# Fitting a nanobody to an acidic patch on XTP/dITP diphosphohydrolase

How can a binder cover a small nonpolar patch flanked by carboxylates, which are costly to pull away from water? This is the problem a site on an archaeal XTP/dITP diphosphohydrolase poses for a nanobody. All structures and outcomes here are computed rather than measured, with a model scoring each interface.

Target sequence: MEVLLITGNPEKVEAAEKAFEKTEINVKQLDDDHPEIQASNSLEVAKNRVKKAIRNHDNPVIREDHSLYLDAIPGFPGPYMSYFDDNLNAEKLVELLEDKKRTGYFEIATVIGFPDGKIKEYESKVPIKISKEVRGQEGNLEKVLMLEKSDKTFAETDSESRIELWNKNFREIAKELSK

Starting nanobody: QVQLVESGGGLVQAGGSLRLSCAASGLTRRIYAYAWFRRAPGKEREFVAAIRAVSSKTYYADSVKGRFTISRDHAKNTVSLQMNSLRPEDTAVYYCAALRLFSGNLFDPPSDYDYWGQGTRVTVSA

The two are predicted to dock like this:
Amino acid sequence: MEVLLITGNPEKVEAAEKAFEKTEINVKQLDDDHPEIQASNSLEVAKNRVKKAIRNHDNPVIREDHSLYLDAIPGFPGPYMSYFDDNLNAEKLVELLEDKKRTGYFEIATVIGFPDGKIKEYESKVPIKISKEVRGQEGNLEKVLMLEKSDKTFAETDSESRIELWNKNFREIAKELSK
Amino acid sequence: QVQLVESGGGLVQAGGSLRLSCAASGLTRRIYAYAWFRRAPGKEREFVAAIRAVSSKTYYADSVKGRFTISRDHAKNTVSLQMNSLRPEDTAVYYCAALRLFSGNLFDPPSDYDYWGQGTRVTVSA
């Protein structure tokens, strides 16, 4: 079975491949060059894209969107995480959260659409915290993002070590498609 | 405009080594993987090695495993192919290529790759 993953992000492709590696499901990347709707949550963004895509494809289509929510700033940055990462350096985020809650979570929203028009939705959360210091060599927010129960930033760890926390929705899809 | 520019080709004796380099510029979209292909005289292009842009996971054709090493320098946006224990049958033009969209397989076909260099010639004398 071939499924199409709408993304320009190679990390999401690798996350899906890992979730499907012991199945007969093969992922193929579909370009993400459509305008993104403005929405308050990642599920609506993902659903919108999948509904448009399934009209033009004979394969199931998957889209996954991530949102970051910081407890100290309710609702923010939400689905605009990339804009936030591009425009606020990690050092400034550490400063802004001084003496405030540093906890938060990623909301991971995944939608699969089928050629017959059926849609299925998946949501999961990854608890995180913002470190008090910028640590690590690569990225911006990766130098301050930590899993809730870790004392290391994402930049201080191998992204492969986190993949199963990020690909839960793909694993659920794999279970349903493998029946 | 996207450019992939290879360098490091030349003439080498069998058993010798060469290091090929590929400098990438003008990339406005994220790349899933980089690869080296080669074309021997009178033959079709064949896959040599690939590296994923993010995880740096590597893949090799059976004919070069253990002798060739692909690597990437993220800071310089270059991809290298270290070729050791060269054989006359490694004589070919070597092409750097870049893949935007994963098609399910990095080994074949060459037509899935979006960007190509002009190639660099490697000649391995007996």

Numbering runs sequentially along each chain, and residues belong to the nanobody unless marked as the target's. A target helix presents nonpolar Pro10 and Val13 beside Glu11, Glu14 and Glu17. Nearby, a target strand carries Val27, Lys28 and Gln29, followed by Asp31 in a loop. Each round applies one or more swaps to the current lead, the best design so far.

## Ser103→Asn

What does an amide do at this CDR3 position? It is predicted to improve binding, and the variant becomes the current lead. Serine only grazes target Lys28, whereas asparagine rests against it and forms a hydrogen bond. The longer side chain probably brings an acceptor within reach.

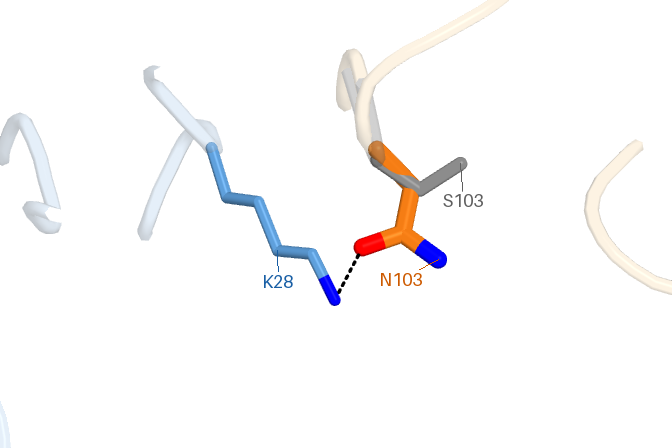
Ser103→Asn beside target Lys28, with the old side chain gray, the new one orange and the target blue. The close-ups each come from a single predicted structure, whose polar contacts are dashed; the description keeps to bonds found in a majority of the models.

## Tyr32→Asn/Val54→Asn/Phe102→Gln

How do amides fare across all three binding loops? The variant is far inferior by the score and is set aside. In the lead, Tyr32, Val54 and Phe102 together cover the target helix, including Pro10 and Val13. The variant cannot be placed reliably, plausibly because amides cover nonpolar surface poorly, though no single swap can be blamed.

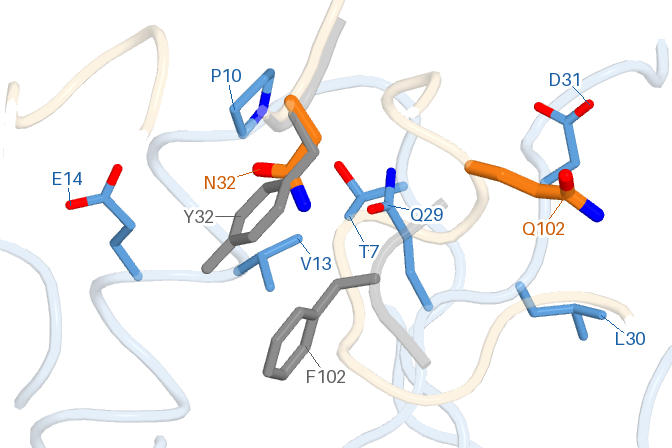
Tyr32→Asn/Phe102→Gln overlaid on the lead's pose, near target Pro10, Val13, Glu14 and Gln29.

## Ser55→Arg

What follows from adding a positive charge to CDR2? The swap is predicted to impair binding, so Ser55 stays. Its hydrogen bond to target Glu14 gives way to a salt bridge, and the arginine also lies against target Glu14 and Glu160. These apparently favorable contacts do not explain the decline.

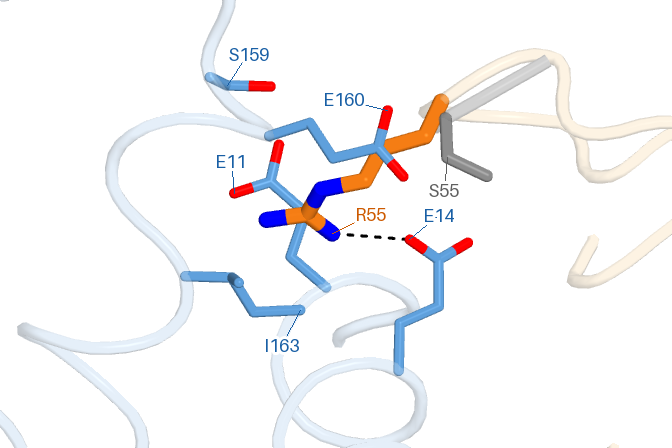
Ser55→Arg among target Glu11, Glu14 and Glu160.

## Phe102→Tyr

Does a hydroxyl on this CDR3 ring matter? Predicted binding is essentially unchanged, and the lead keeps phenylalanine. Both rings sit against target Val13 and Glu17, and both residues hydrogen-bond to target Gln29 through the backbone. Tyrosine adds a hydrogen bond to target Glu17, which may only repay the cost of displacing water.

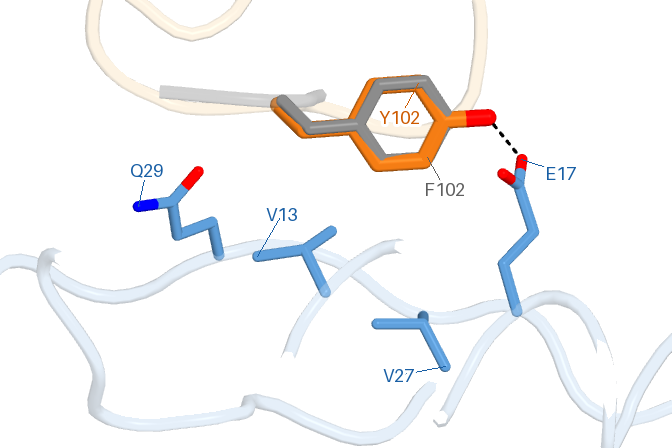
Phe102→Tyr with target Val13, Glu17, Val27 and Gln29.

## Val54→Arg/Gly104→Glu

What happens when CDR2 and CDR3 receive opposite charges? Predicted binding is severely impaired, and neither swap is kept. Val54 normally nestles against target Pro10 and Glu11, while Gly104 skims target Val27 and Lys28. Either larger side chain could crowd the interface, but the variant has no dependable modelled arrangement to confirm this.

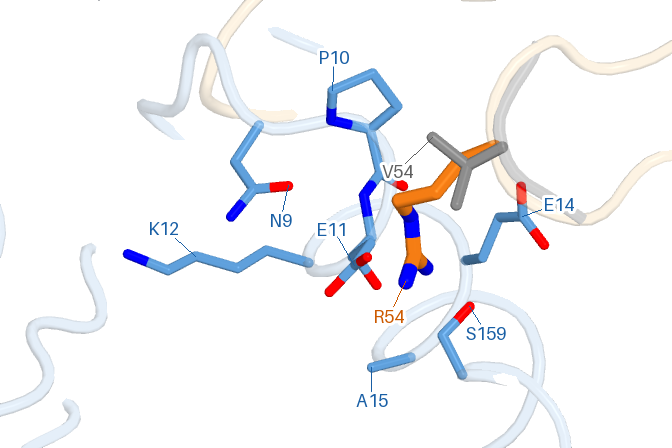
Val54→Arg overlaid on the lead's pose, near target Pro10, Glu11 and Glu14.

## Tyr32→Phe/Asn103→Tyr/Pro109→Leu

How does a more hydrophobic trio compare? It is far inferior by the score, leaving the lead unchanged. The swaps remove the groups that hydrogen-bond to target Glu17 and Lys28, at positions 32 and 103 respectively. Pro109 has no lasting target contact but may shape CDR3. With the variant's placement uncertain, these effects cannot be separated.

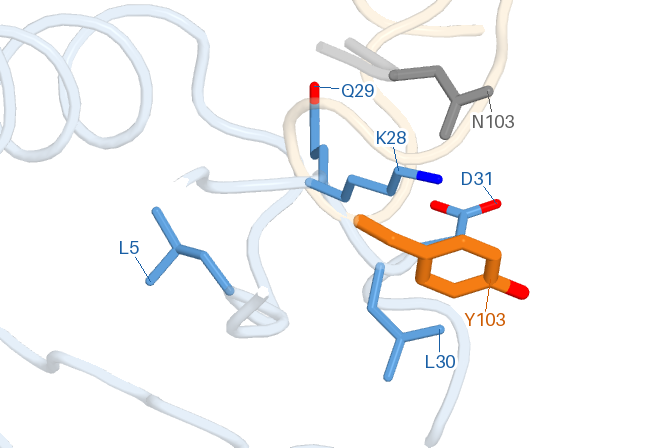
Asn103→Tyr overlaid on the lead's pose, near target Lys28, Gln29 and Leu30.

## Arg52→Lys/Phe102→Tyr

What if tyrosine at 102 comes with a different cation at 52? The pair is predicted to improve binding, and both swaps enter the current lead. Arg52 forms salt bridges with target Glu14 and Glu17; lysine keeps the latter and still leans on the former. Tyr102 again adds a hydrogen bond to target Glu17. Since tyrosine alone is neutral, lysine seems to help in its company, although the contacts do not show why.

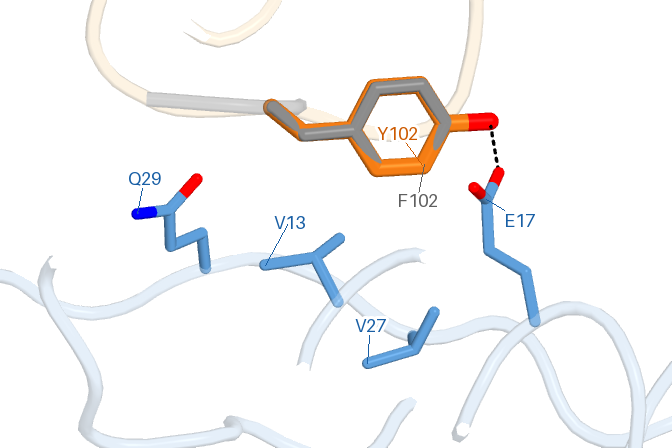
Phe102→Tyr facing target Val13, Glu17, Val27 and Gln29.

## Arg30→Ser/Ser55→Thr/Leu101→Val

What comes of shortening two side chains and branching another? By the score, the result is far inferior and is dropped. In the lead, Arg30 touches target Pro10, Ser55 hydrogen-bonds to target Glu14, and Leu101 lies against target Gln29 and Asp31. No trustworthy complex emerges for the variant. Lost reach or crowding by threonine's methyl could each contribute.

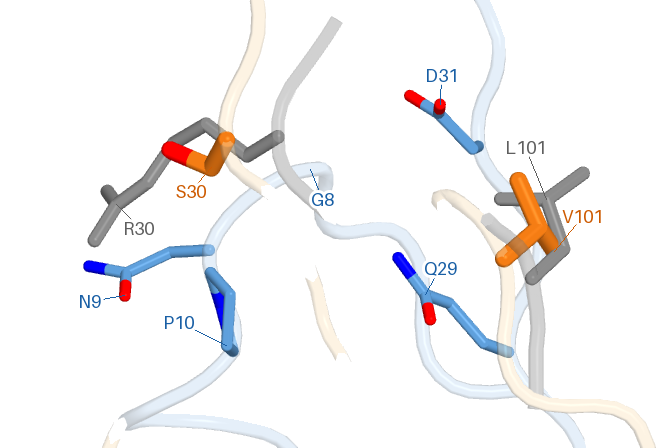
Arg30→Ser/Leu101→Val with target Asn9, Pro10, Gln29 and Asp31.

## Ile31→Val/Tyr32→Arg

How does CDR1 respond to a trim and an added charge? The swaps are predicted to impair binding greatly, so the lead stands. Ile31 only brushes target Pro10, but Tyr32 covers target Pro10, Val13 and Glu14 and hydrogen-bonds to target Glu17. Losing the ring is the likelier cause, though the swaps come together and the variant's position is unresolved.

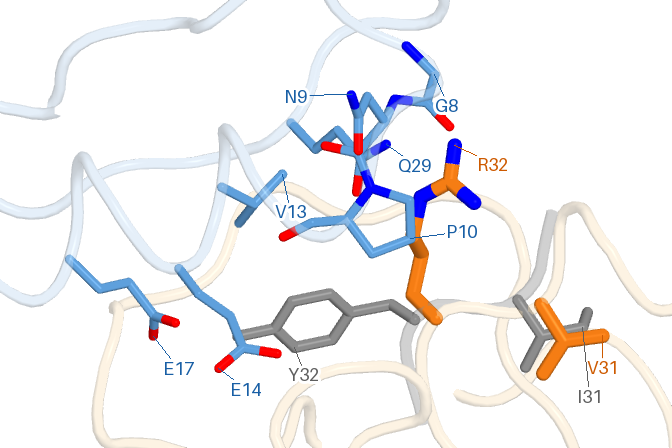
Ile31→Val/Tyr32→Arg overlaid on the lead's pose, near target Pro10, Val13, Glu14 and Glu17.

## Tyr32→Phe/Lys52→Arg/Ser111→Asp

What results from removing a hydroxyl, restoring arginine and adding an acid? This combination is superior by the score and becomes the current lead. Phe32 stays on target Pro10 and Val13 but gives up tyrosine's contacts with target Glu14 and Glu17. Arg52 forms salt bridges to both glutamates, where lysine bridges one. Position 111 makes no steady contact before or after.

Elsewhere, Val54 gains contact with target Glu14, while Ser55 loses a backbone hydrogen bond to it. No swap earns individual credit, but the hydroxyl at 32 appears dispensable in this setting.

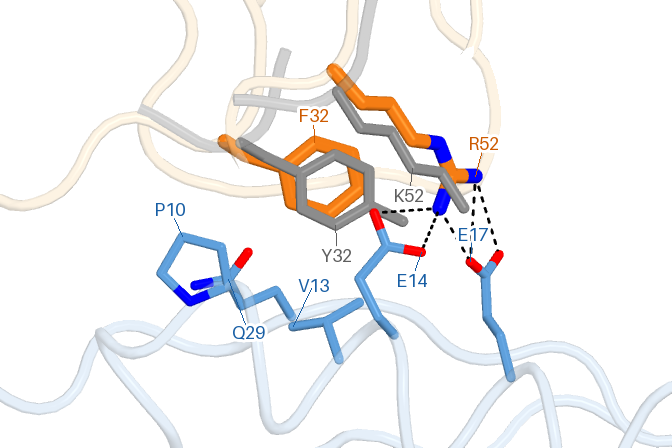
Tyr32→Phe/Lys52→Arg with target Pro10, Val13, Glu14 and Glu17.

## Val54→Arg

What does arginine at 54 do by itself? It sharply impairs predicted binding, and valine is retained. Val54 fits against target Pro10, Glu11 and Glu14, whereas the variant finds no convincing placement. Despite the acidic neighbors, compact shape seems to matter more here than complementary charge.

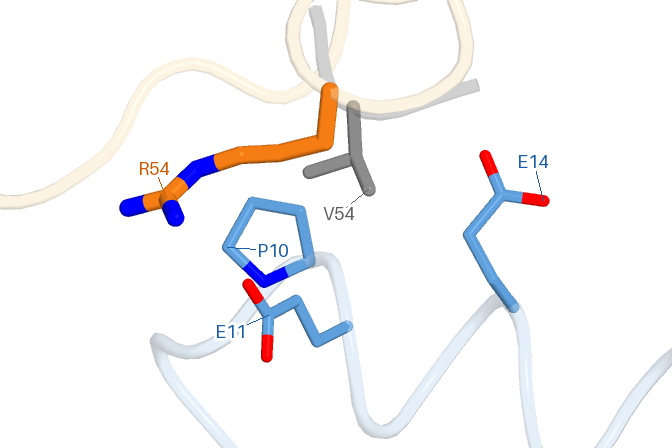
Val54→Arg overlaid on the lead's pose, beside target Pro10, Glu11 and Glu14.

## Arg52→Glu/Asp112→Ile

What is the effect of reversing one charge and removing another? The variant is far inferior by the score and is discarded. Arg52 pairs with target Glu14 and Glu17, while Asp112 has no consistent target partner. Glutamate at 52 would probably repel both acids, but the modelled complex is unreliable and an indirect effect of Ile112 remains possible.

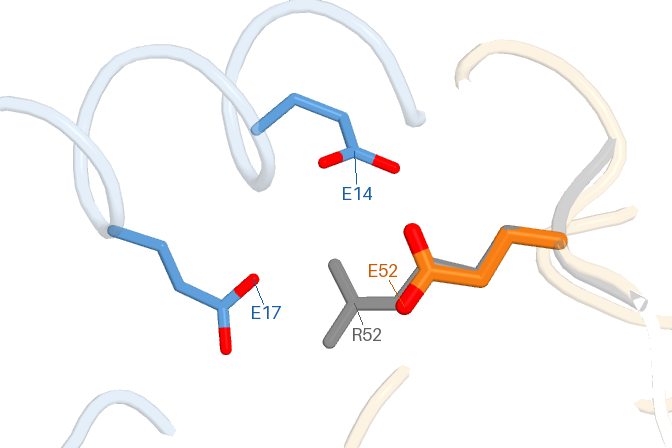
Arg52→Glu overlaid on the lead's pose, opposite target Glu14 and Glu17.

## Arg100→Ser/Leu101→Phe/Asn103→Ser

How does CDR3 fare with two serines and another ring? Predicted binding is heavily impaired, and the lead holds. Ser100 loses arginine's salt bridge to target Asp31 and merely grazes target Gln29. Phe101 keeps leucine's partners, while Ser103 scarcely reaches target Lys28.

Arg29 also loses its bridge to target Asp31. New contacts from Phe32 to target Asn9 and Gln29, and from Val54 to target Glu14, apparently cannot offset these losses.

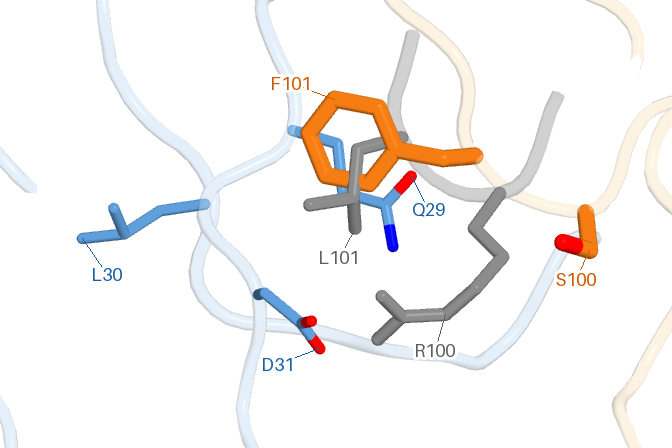
Arg100→Ser/Leu101→Phe beside target Gln29, Leu30 and Asp31.

## Phe32→Leu/Asn103→Tyr/Leu106→Arg

What if CDR1 gives up a ring while CDR3 takes on a ring and a charge? The outcome is far inferior by the score, and nothing carries forward. In the lead, Phe32 covers target Pro10 and Val13, Asn103 meets target Lys28, and Leu106 has no persistent contact. The variant cannot be positioned with confidence. Both variants containing Tyr103 fare poorly, which suggests crowding without isolating it.

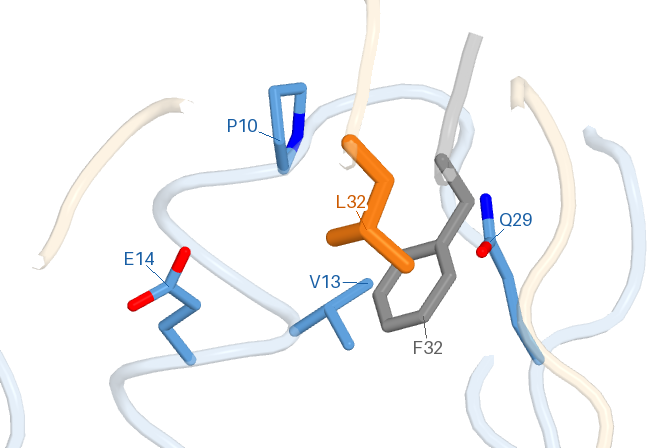
Phe32→Leu with target Pro10, Val13, Glu14 and Gln29.

## Arg100→Asn

How does a neutral amide compare with arginine at 100? It is predicted to impair binding severely, so Arg100 remains. Arginine forms a salt bridge with target Asp31, and without it the model settles on no reliable complex. Asparagine probably lacks the charge and reach needed, as serine does.

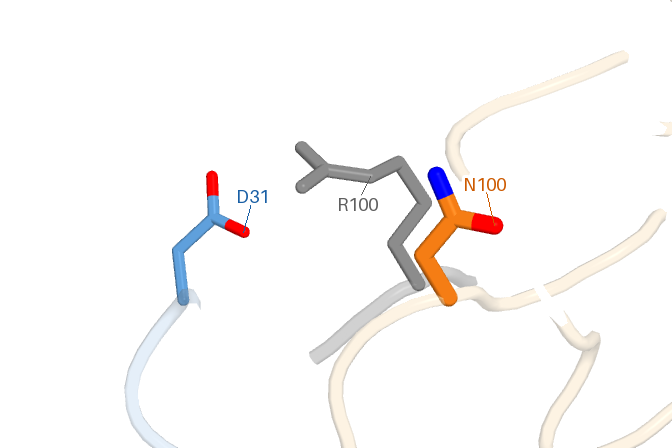
Arg100→Asn opposite target Asp31.

## What the target asks of a binder

The best design overall comes from round 10 and is far superior to the start by the score, with a moderately confident predicted interface. Its net changes are Tyr32→Phe/Phe102→Tyr/Ser103→Asn/Ser111→Asp.

Final nanobody: QVQLVESGGGLVQAGGSLRLSCAASGLTRRIFAYAWFRRAPGKEREFVAAIRAVSSKTYYADSVKGRFTISRDHAKNTVSLQMNSLRPEDTAVYYCAALRLYNGNLFDPPDDYDYWGQGTRVTVSA

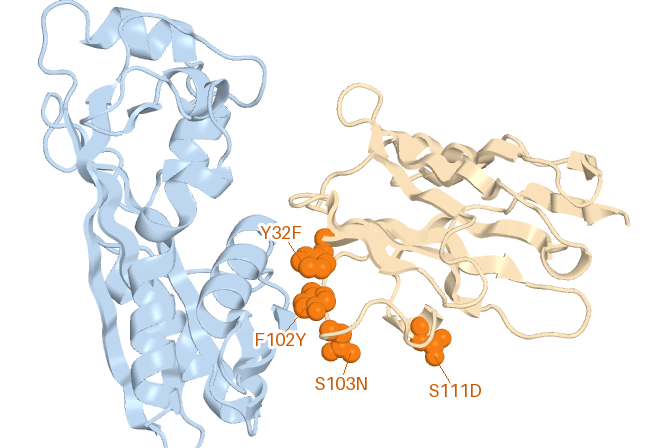
The final complex, with the target pale blue, the nanobody pale orange and side chains that differ from the start as orange spheres.

The predictions favor precisely placed positive charge: arginine at 100 for target Asp31, which Arg29 also engages, and arginine or lysine at 52 for target Glu14 and Glu17. They favor phenylalanine or tyrosine at 32 and 102 to cover target Pro10 and Val13, with the backbone at 102 bonded to target Gln29. Compact Val54 and Ser55 suit the target helix, and Asn103 suits target Lys28. Arg30 and Leu101 add packing, though their individual worth is untested.

The predictions disfavor arginine at 54 or 55 and a short neutral residue at 100. Combined swaps also caution against an acid at 52, a nonaromatic residue at 32 and tyrosine at 103. Even on this acidic surface, a positive charge is expected to help only where its side chain fits.